Side-chain swaps in a minibinder against a HIT domain-containing protein

The site on this HIT domain-containing protein posed a mixed chemical problem: nonpolar side chains lay among lysines, arginines and glutamates, so a binder had to cover a greasy surface while accommodating the charges around it. All structures and binding outcomes here were predicted by computer, and none was measured.

Target sequence: MHWKENRIKSAKNDTIRMVIKELKGSYVVFGDVQFLPGYCVLLPKREVRLLNDLTLEERQDYLLDMSFVGDAMMKALKPTRVNYEILGNKDYFLHAHLFQRYEWEDESVRYMPVWAYDASNWSNEETAYDSDKHDEIRNKIKNELEQLYNI

Starting binder, a helical protein of 80 residues: MTAEEIKDYLVEENRDRRENGGSLDDFLEELYDAIMEYSDEDADVVEELVEALEEEMKENPDLPIVLHIARPILRELRRR

A model of the two together, with the target as the first chain:
């Protein structure tokens, strides 16, 4: 098997499996970097610039979905807490960052917003999303979400 | 196939998945494979496809996930 064929197959799996689940008002996908394992992004079902551009019904579904993803994360990965961040100053479209925070994080950043992490973490290929590395986390989060919505 | 023909195919496949309750994971794999096969891995065709999907599906709630598949493909093909 050629190395090119292996890389192409890996790129396909990374693309497909980065998507975790469709929810009522959103899609849950992995973030590109995983130095905090399980980091997800919540995409709305209509591309808008601001949370406030969603209709009331869309917003209710989106925000409730966000909280349920947090519940799933707490059960699946048992972090200390989840940070929920809707920013958009740099990437000017609605998306929510959901970061698990862990007791093992370095003391210099553990109590700070995730953006206090050194910039090199955001480009570190050793902790980039990789479907082979993160498939167990994917399955855990997906399964917890399925249980929440089936209730 | 042309970008327009691929777009028509994908829009129909998305509609069929919604109507038949098909698996999201299976749909995303089919979407990926169809884009690669029918574009013959031509980055210009995929770029035109992304633009056509954005226009055709701008009110479709599945557009974000379709683009989540298509845009990484375009990025990879441009790197070749």
């Amino acid at each position: 098997m050629h190395w090119k064929e292996n890389r192409i197959k890996s790129a396909k799996n990374d693309t497909i499996r980065m998507v975790i689940k469709e929810l009522k008002g959103s899609y849950v996908v992995f973030g590109d970097v995983q130095f905090l394992p399980g980091y997800c992004v919540l995409l709305p079902k209509r591309e808008v610039r601001l949370l406030n551009d969603l209709t009331l019904e869309e917003r209710q579904d989106y925000l409730l979905d966000m909280s349920f993803v947090g519940d799933a994360m707490m059960k699946a990965l048992k972090p200390t807490r989840v940070n929920y961040e809707i920013l958009g100053n740099k990437d000017y479209f609605l998306h929510a960052h959901l970061f698990q925070r862990y007791e093992w994080e370095d003391e210099s950043v553990r109590y700070m917003p995730v953006w206090a992490y050194d910039a090199s973490n955001w480009s570190n290929e050793e902790t980039a999303y990789d479907s082979d590395k993160h498939d167990e986390i994917r399955n855990k989060i997906k399964n917890e979400l399925e249980q929440l919505y089936n209730i | 196939m042309t970008a327009e023909e691929i777009k028509d195919y994908l829009v129909e496949e998305n509609r069929d998945r919604r109507e038949n309750g098909g698996s999201l994971d299976d749909f995303l794999e089919e979407l990926y494979d169809a884009i690669m096969e029918y574009s013959d891995e031509d980055a210009d065709v995929v770029e035109e496809l992304v633009e056509a999907l954005e226009e055709e599906m701008k009110e479709n709630p599945d557009l974000p996930i379709v683009l989540h598949i298509a845009r990484p493909i375009l990025r990879e093909l441009r790197r070749r």

Each step made its swaps in the binder that was then the running best.

Step 1. D25M and E29Q removed two charges from helix 2. Asp25 had formed salt bridges with target Arg138 and Lys142, while Glu29 had paired with target Lys12 and touched Ile16. Predicted binding deteriorated versus the starting design. Met25 lay against target Ile16 and Val19, and Gln29 kept only Ile16. The added nonpolar contact probably did not repay the lost salt bridges.

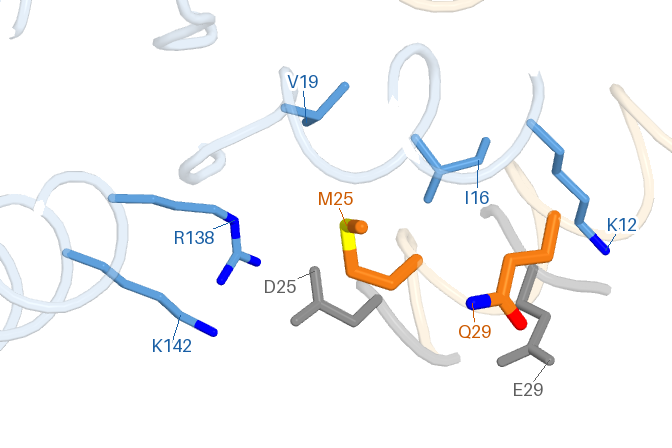
D25M and E29Q beside target Lys12, Ile16, Val19, Arg138 and Lys142, with old side chains gray, new ones orange and target residues blue. Dashes in these pictures mark polar contacts in a single prediction; only those that persist from model to model count as bonds in the text.

Step 2. D25G and L28V shortened Asp25, the partner of target Arg138 and Lys142, and Leu28, which had rested on target Val19. In a word, the prediction was worse. Val28 reached target Ile16 and Val19, but Gly25 made no lasting contact. Losing the aspartate was again a plausible cost, and glycine may also have loosened the helix.

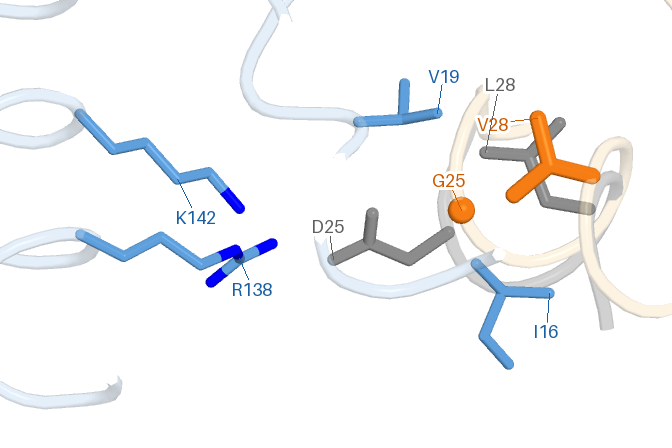
D25G and L28V near target Ile16, Val19, Arg138 and Lys142.

Step 3. E29D and D33W changed both acids that had paired with target Lys12. Predicted binding went down sharply. Asp29 kept its salt bridge but lost target Ile16, and Trp33 found no steady partner. Trading a charge pair for an unused aromatic ring may have hurt, although the two swaps were not separated.

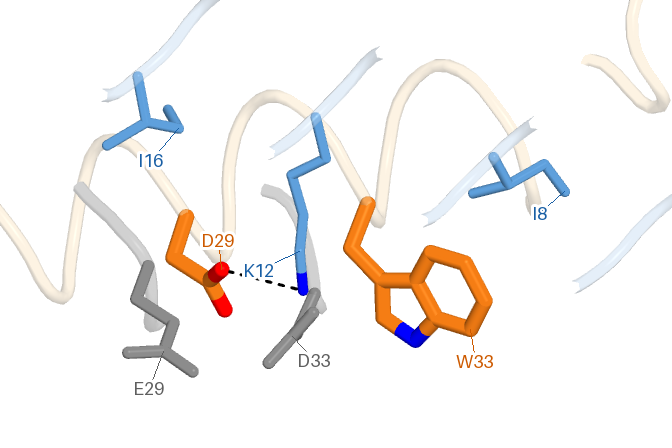
E29D and D33W near target Ile8, Lys12 and Ile16.

Step 4. L28W and R80F put aromatic rings in place of Leu28, which had sat on target Val19, and the terminal Arg80, which had grazed target Ile8. Modelled binding deteriorated greatly versus the running best. No reliable bound arrangement emerged, so new contacts could not be read. Tryptophan may have been too large for the leucine's space.

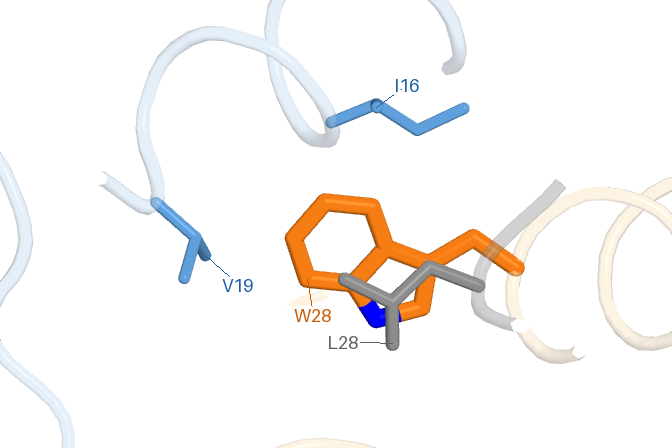
L28W with target Ile16 and Val19.

Step 5. E29D shortened the acid lying against target Lys12 and Ile16, and P72G removed a helix 4 proline that had touched target Thr15. The predicted verdict was better, and this design became the running best. Asp29 retained the salt bridge, while Gly72 only brushed Thr15. Binder Leu28, Met57 and Pro61 gained contacts with target Ile16, Glu47 and Arg46, respectively. Binder Arg18 lost both its bridge to target Glu22 and its unfavorable closeness to target Lys45. Removing a proline may have let helix 4 settle differently, though the gain belonged to the pair.

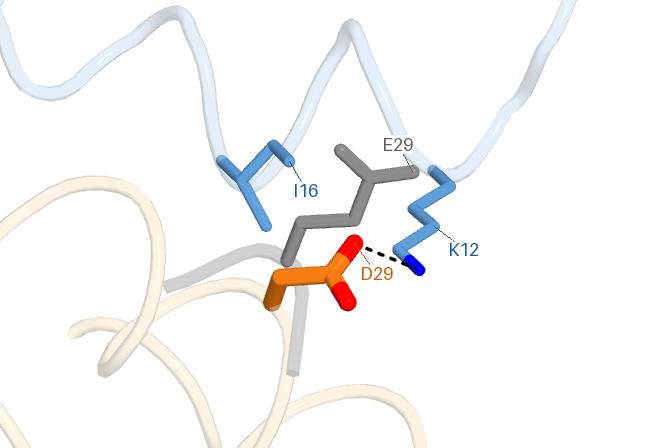
E29D with target Lys12 and Ile16.

Step 6. D29E restored the longer acid opposite target Lys12, and V45L enlarged a helix 3 residue that had no steady target contact. Predicted binding stayed about the same, and neither swap was kept. Glu29 regained target Ile16 as binder Leu28 and Ile69 lost it, and Leu45 remained off the interface. Either acid seemed able to serve Lys12.

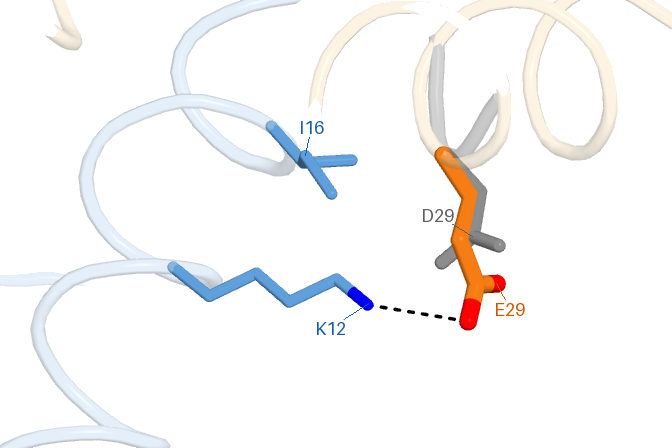
D29E with target Lys12 and Ile16.

Step 7. I65T and H68W altered helix 4, where Ile65 had covered target Val19 and Tyr27 and His68 had touched target Val29. Computed binding fell far below the running best. Trp68 spread over target Met18, Val19, Val29 and Leu43, while Thr65 held only Tyr27. The smaller, polar threonine may have covered the patch poorly, or the tryptophan may have crowded it.

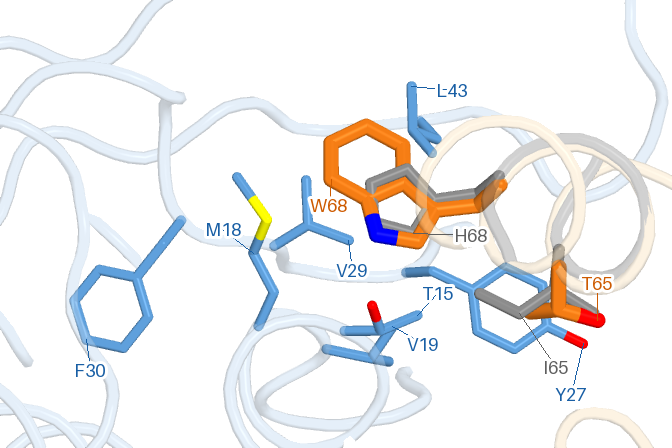
I65T and H68W among target Met18, Val19, Tyr27, Val29 and Leu43.

Step 8. P61V replaced a loop proline that had leaned on target Arg46 and shared a backbone hydrogen bond with target Glu47. L67M changed a residue with no lasting target contact. The prediction came out worse. Neither new residue engaged the target, which suggested that the rigid proline had held the loop in shape for its hydrogen bond.

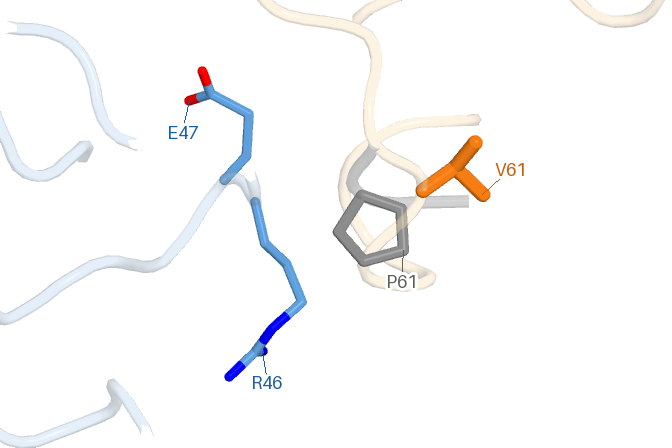
P61V beside target Arg46 and Glu47.

Step 9. R17W and R75N replaced Arg17, which had paired with target Glu22, and Arg75, which had skimmed target Met18 and Asp32. Expected binding went down. Trp17 only grazed target Glu22 and Tyr27, and Asn75 made no steady contact. Binder Arg18 took up bonds to Glu22 and Tyr27 but also approached the like charge of target Lys45, perhaps making it an imperfect substitute.

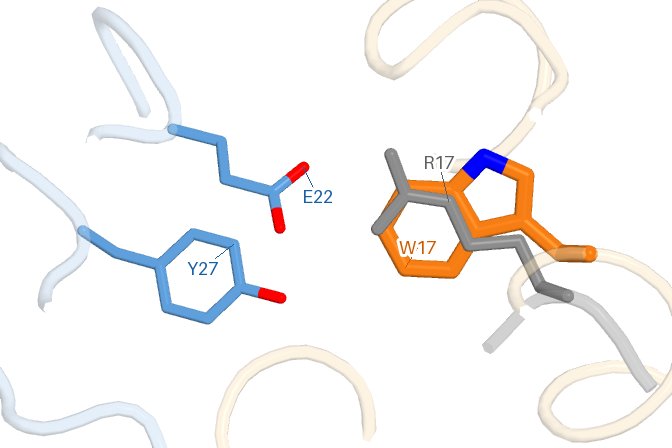
R17W beside target Glu22 and Tyr27.

Step 10. L28R put a charge where Leu28 had covered target Ile16 and Val19, and D29E lengthened the partner of target Lys12. Predicted binding deteriorated steeply versus the running best. Arg28 still touched both nonpolar residues and hydrogen-bonded to their backbone, but it sat near target Arg138, whose bridge to binder Asp25 disappeared. Glu29 kept its salt bridge and had been tolerated in step 6, so repulsion between the arginines was the likelier cause.

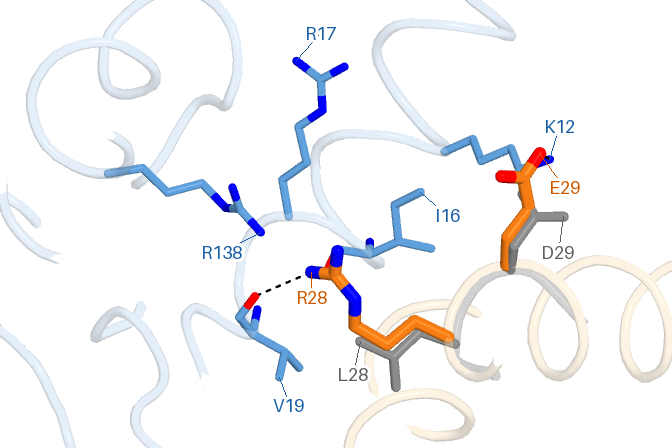
L28R and D29E near target Lys12, Ile16, Val19 and Arg138.

Step 11. H68Y and E76V replaced His68, which had lain on target Val29, and Glu76, which had lain on target Ala11. The predicted effect was roughly neutral, and the running best stood. Tyr68 covered target Met18, Val19, Val29 and Leu43 and hydrogen-bonded to the backbone of target Phe30. Val76 scarcely reached target Ala11 and Thr15. A gain at one position may have offset a loss at the other, or the new bond may merely have repaid the cost of burying a hydroxyl.

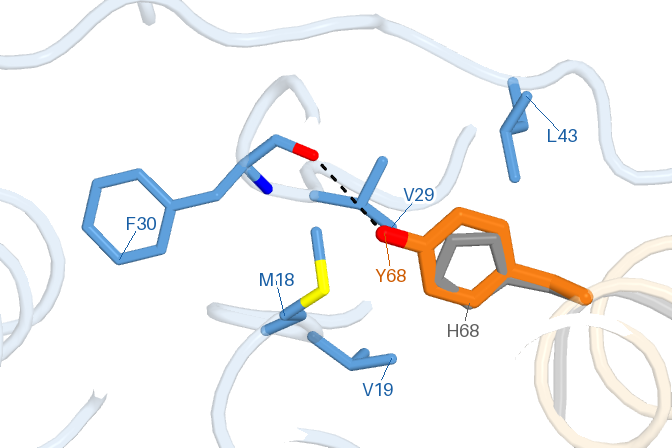
H68Y among target Met18, Val19, Val29, Phe30 and Leu43.

Step 12. M57Y and G72L enlarged Met57, which had touched target Glu47, and Gly72, which had brushed target Thr15. Modelled binding went down. Tyr57 added a hydrogen bond to the Glu47 backbone, and Leu72 met target Thr15 and Met18, but binder Ile69 lost target Ile16. The contacts did not clearly explain the decline, though bulk at position 72 might have shifted helix 4.

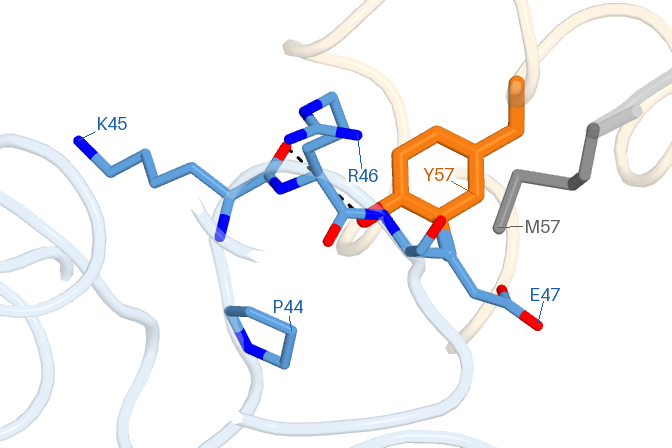
M57Y beside target Pro44, Lys45, Arg46 and Glu47.

Step 13. R17E reversed the charge paired with target Glu22, and L67F enlarged a residue that had stayed clear of the target. Predicted binding dropped far below the running best, and the binder could not be placed with confidence. Repulsion between binder Glu17 and target Glu22 was a reasonable guess, but Phe67 could also have disturbed the binder's fold.

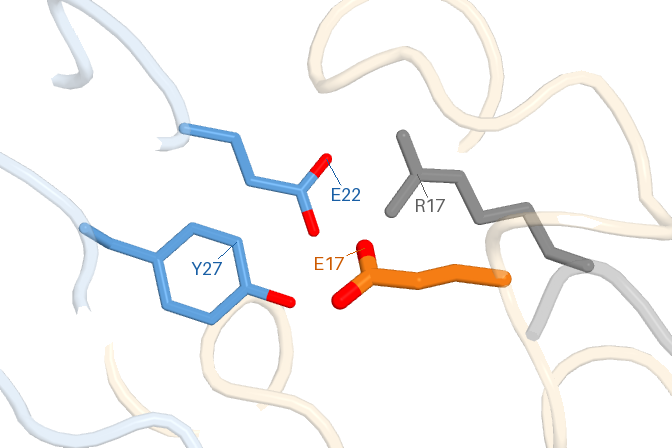
R17E laid onto the earlier design's pose, with target Glu22 and Tyr27.

Step 14. I73T and E76F changed Ile73, which had lightly touched target Thr15, and Glu76, which had rested on target Ala11. The prediction was essentially neutral, so neither was carried forward. Thr73 remained marginal, while Phe76 reached target Ile8 as well as Ala11. Binder His68 gained target Thr15 and Met18, but binder Tyr32 lost target Ile16, and binder Ile69 lost both Thr15 and Ile16. These shifts may have cancelled out.

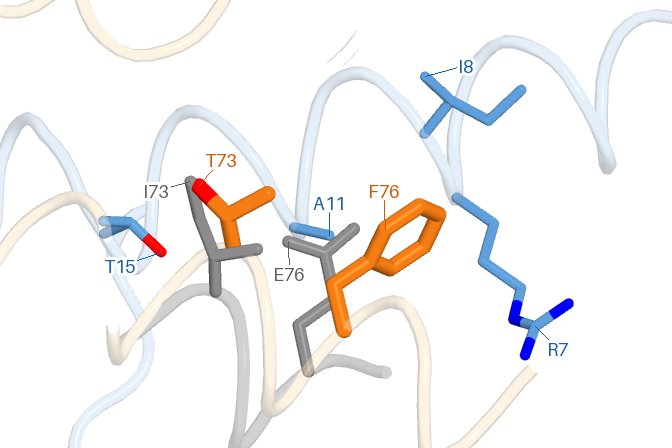
I73T and E76F near target Arg7, Ile8, Ala11 and Thr15.

Step 15. L28H and Y32E made helix 2 more polar. Leu28 had covered target Ile16 and Val19, and Tyr32 had lain across target Lys12, Thr15 and Ile16. Expected binding went down a long way, and no dependable complex was obtained. The pair probably stripped away much of the nonpolar face that met the target helix.

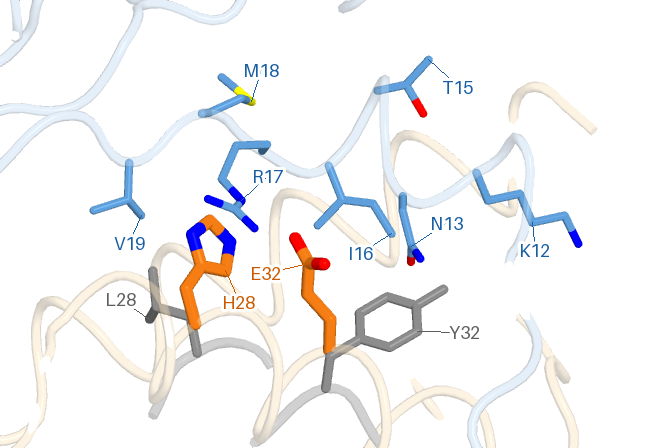
L28H and Y32E near target Lys12, Thr15, Ile16 and Val19.

Step 16. M57Q and H68F replaced Met57, next to target Glu47, and His68, next to target Val29. Predicted binding improved over the running best, and both swaps were kept. Gln57 stayed on Glu47, now joined by binder Pro64, while Phe68 covered target Met18, Val19, Val29 and Leu43. Tryptophan and tyrosine had reached the same residues, so reach alone was no explanation. A modest, wholly nonpolar ring probably suited the patch, but its effect was not isolated from that of Gln57.

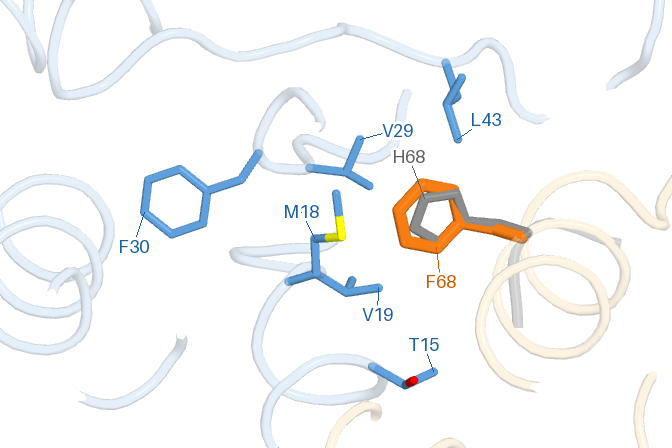
H68F among target Met18, Val19, Val29 and Leu43.

Step 17. F68S removed the ring from target Met18, Val19, Val29 and Leu43, and I73L reshaped a residue at the edge of target Thr15. In short, the prediction was far worse. Ser68 had no lasting contact, Leu73 still only skimmed Thr15, and binder Arg79 lost its salt bridge to target Glu125. Uncovering the nonpolar patch was the most likely cause.

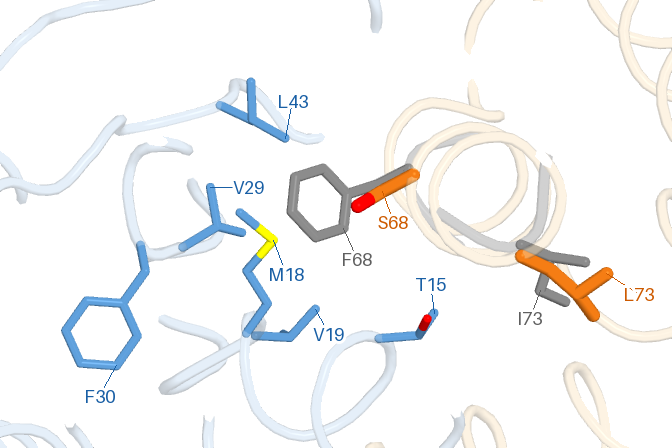
F68S and I73L near target Thr15, Met18, Val19, Val29 and Leu43.

The overall best was the design from step 16, carrying E29D, M57Q, H68F and P72G. It was predicted to bind far better than the start, and its interface was modelled with confidence.

Final sequence: MTAEEIKDYLVEENRDRRENGGSLDDFLDELYDAIMEYSDEDADVVEELVEALEEEQKENPDLPIVLFIARGILRELRRR

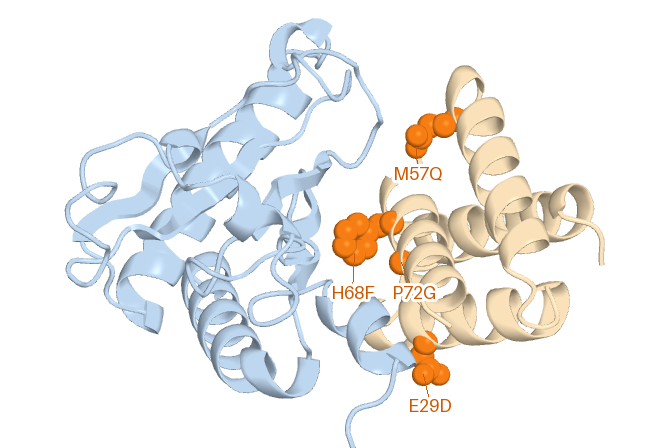
The whole final complex, with the target pale blue, the binder pale orange and side chains that differ from the start as orange spheres.

The predictions favored a nonpolar center, with binder Leu28, Tyr32, Ile65 and Ile69 covering the surface around target Thr15, Ile16 and Val19, and binder Phe68 extending to target Met18, Val29 and Leu43. Around it they favored complementary charges: binder Asp25 for target Arg138 and Lys142, acids at binder positions 29 and 33 for target Lys12, and binder Arg17 for target Glu22. They also leaned toward proline at binder position 61 and glycine at 72, while 73 and 76 appeared tolerant.

Because swaps came in pairs, these preferences remained inferences. The predictions disfavored designs that removed or reversed those charges, put a bulky or polar residue at position 28, or placed a small polar one at 65 or 68. Extra contacts were no assurance of better predicted binding when established ones were given up.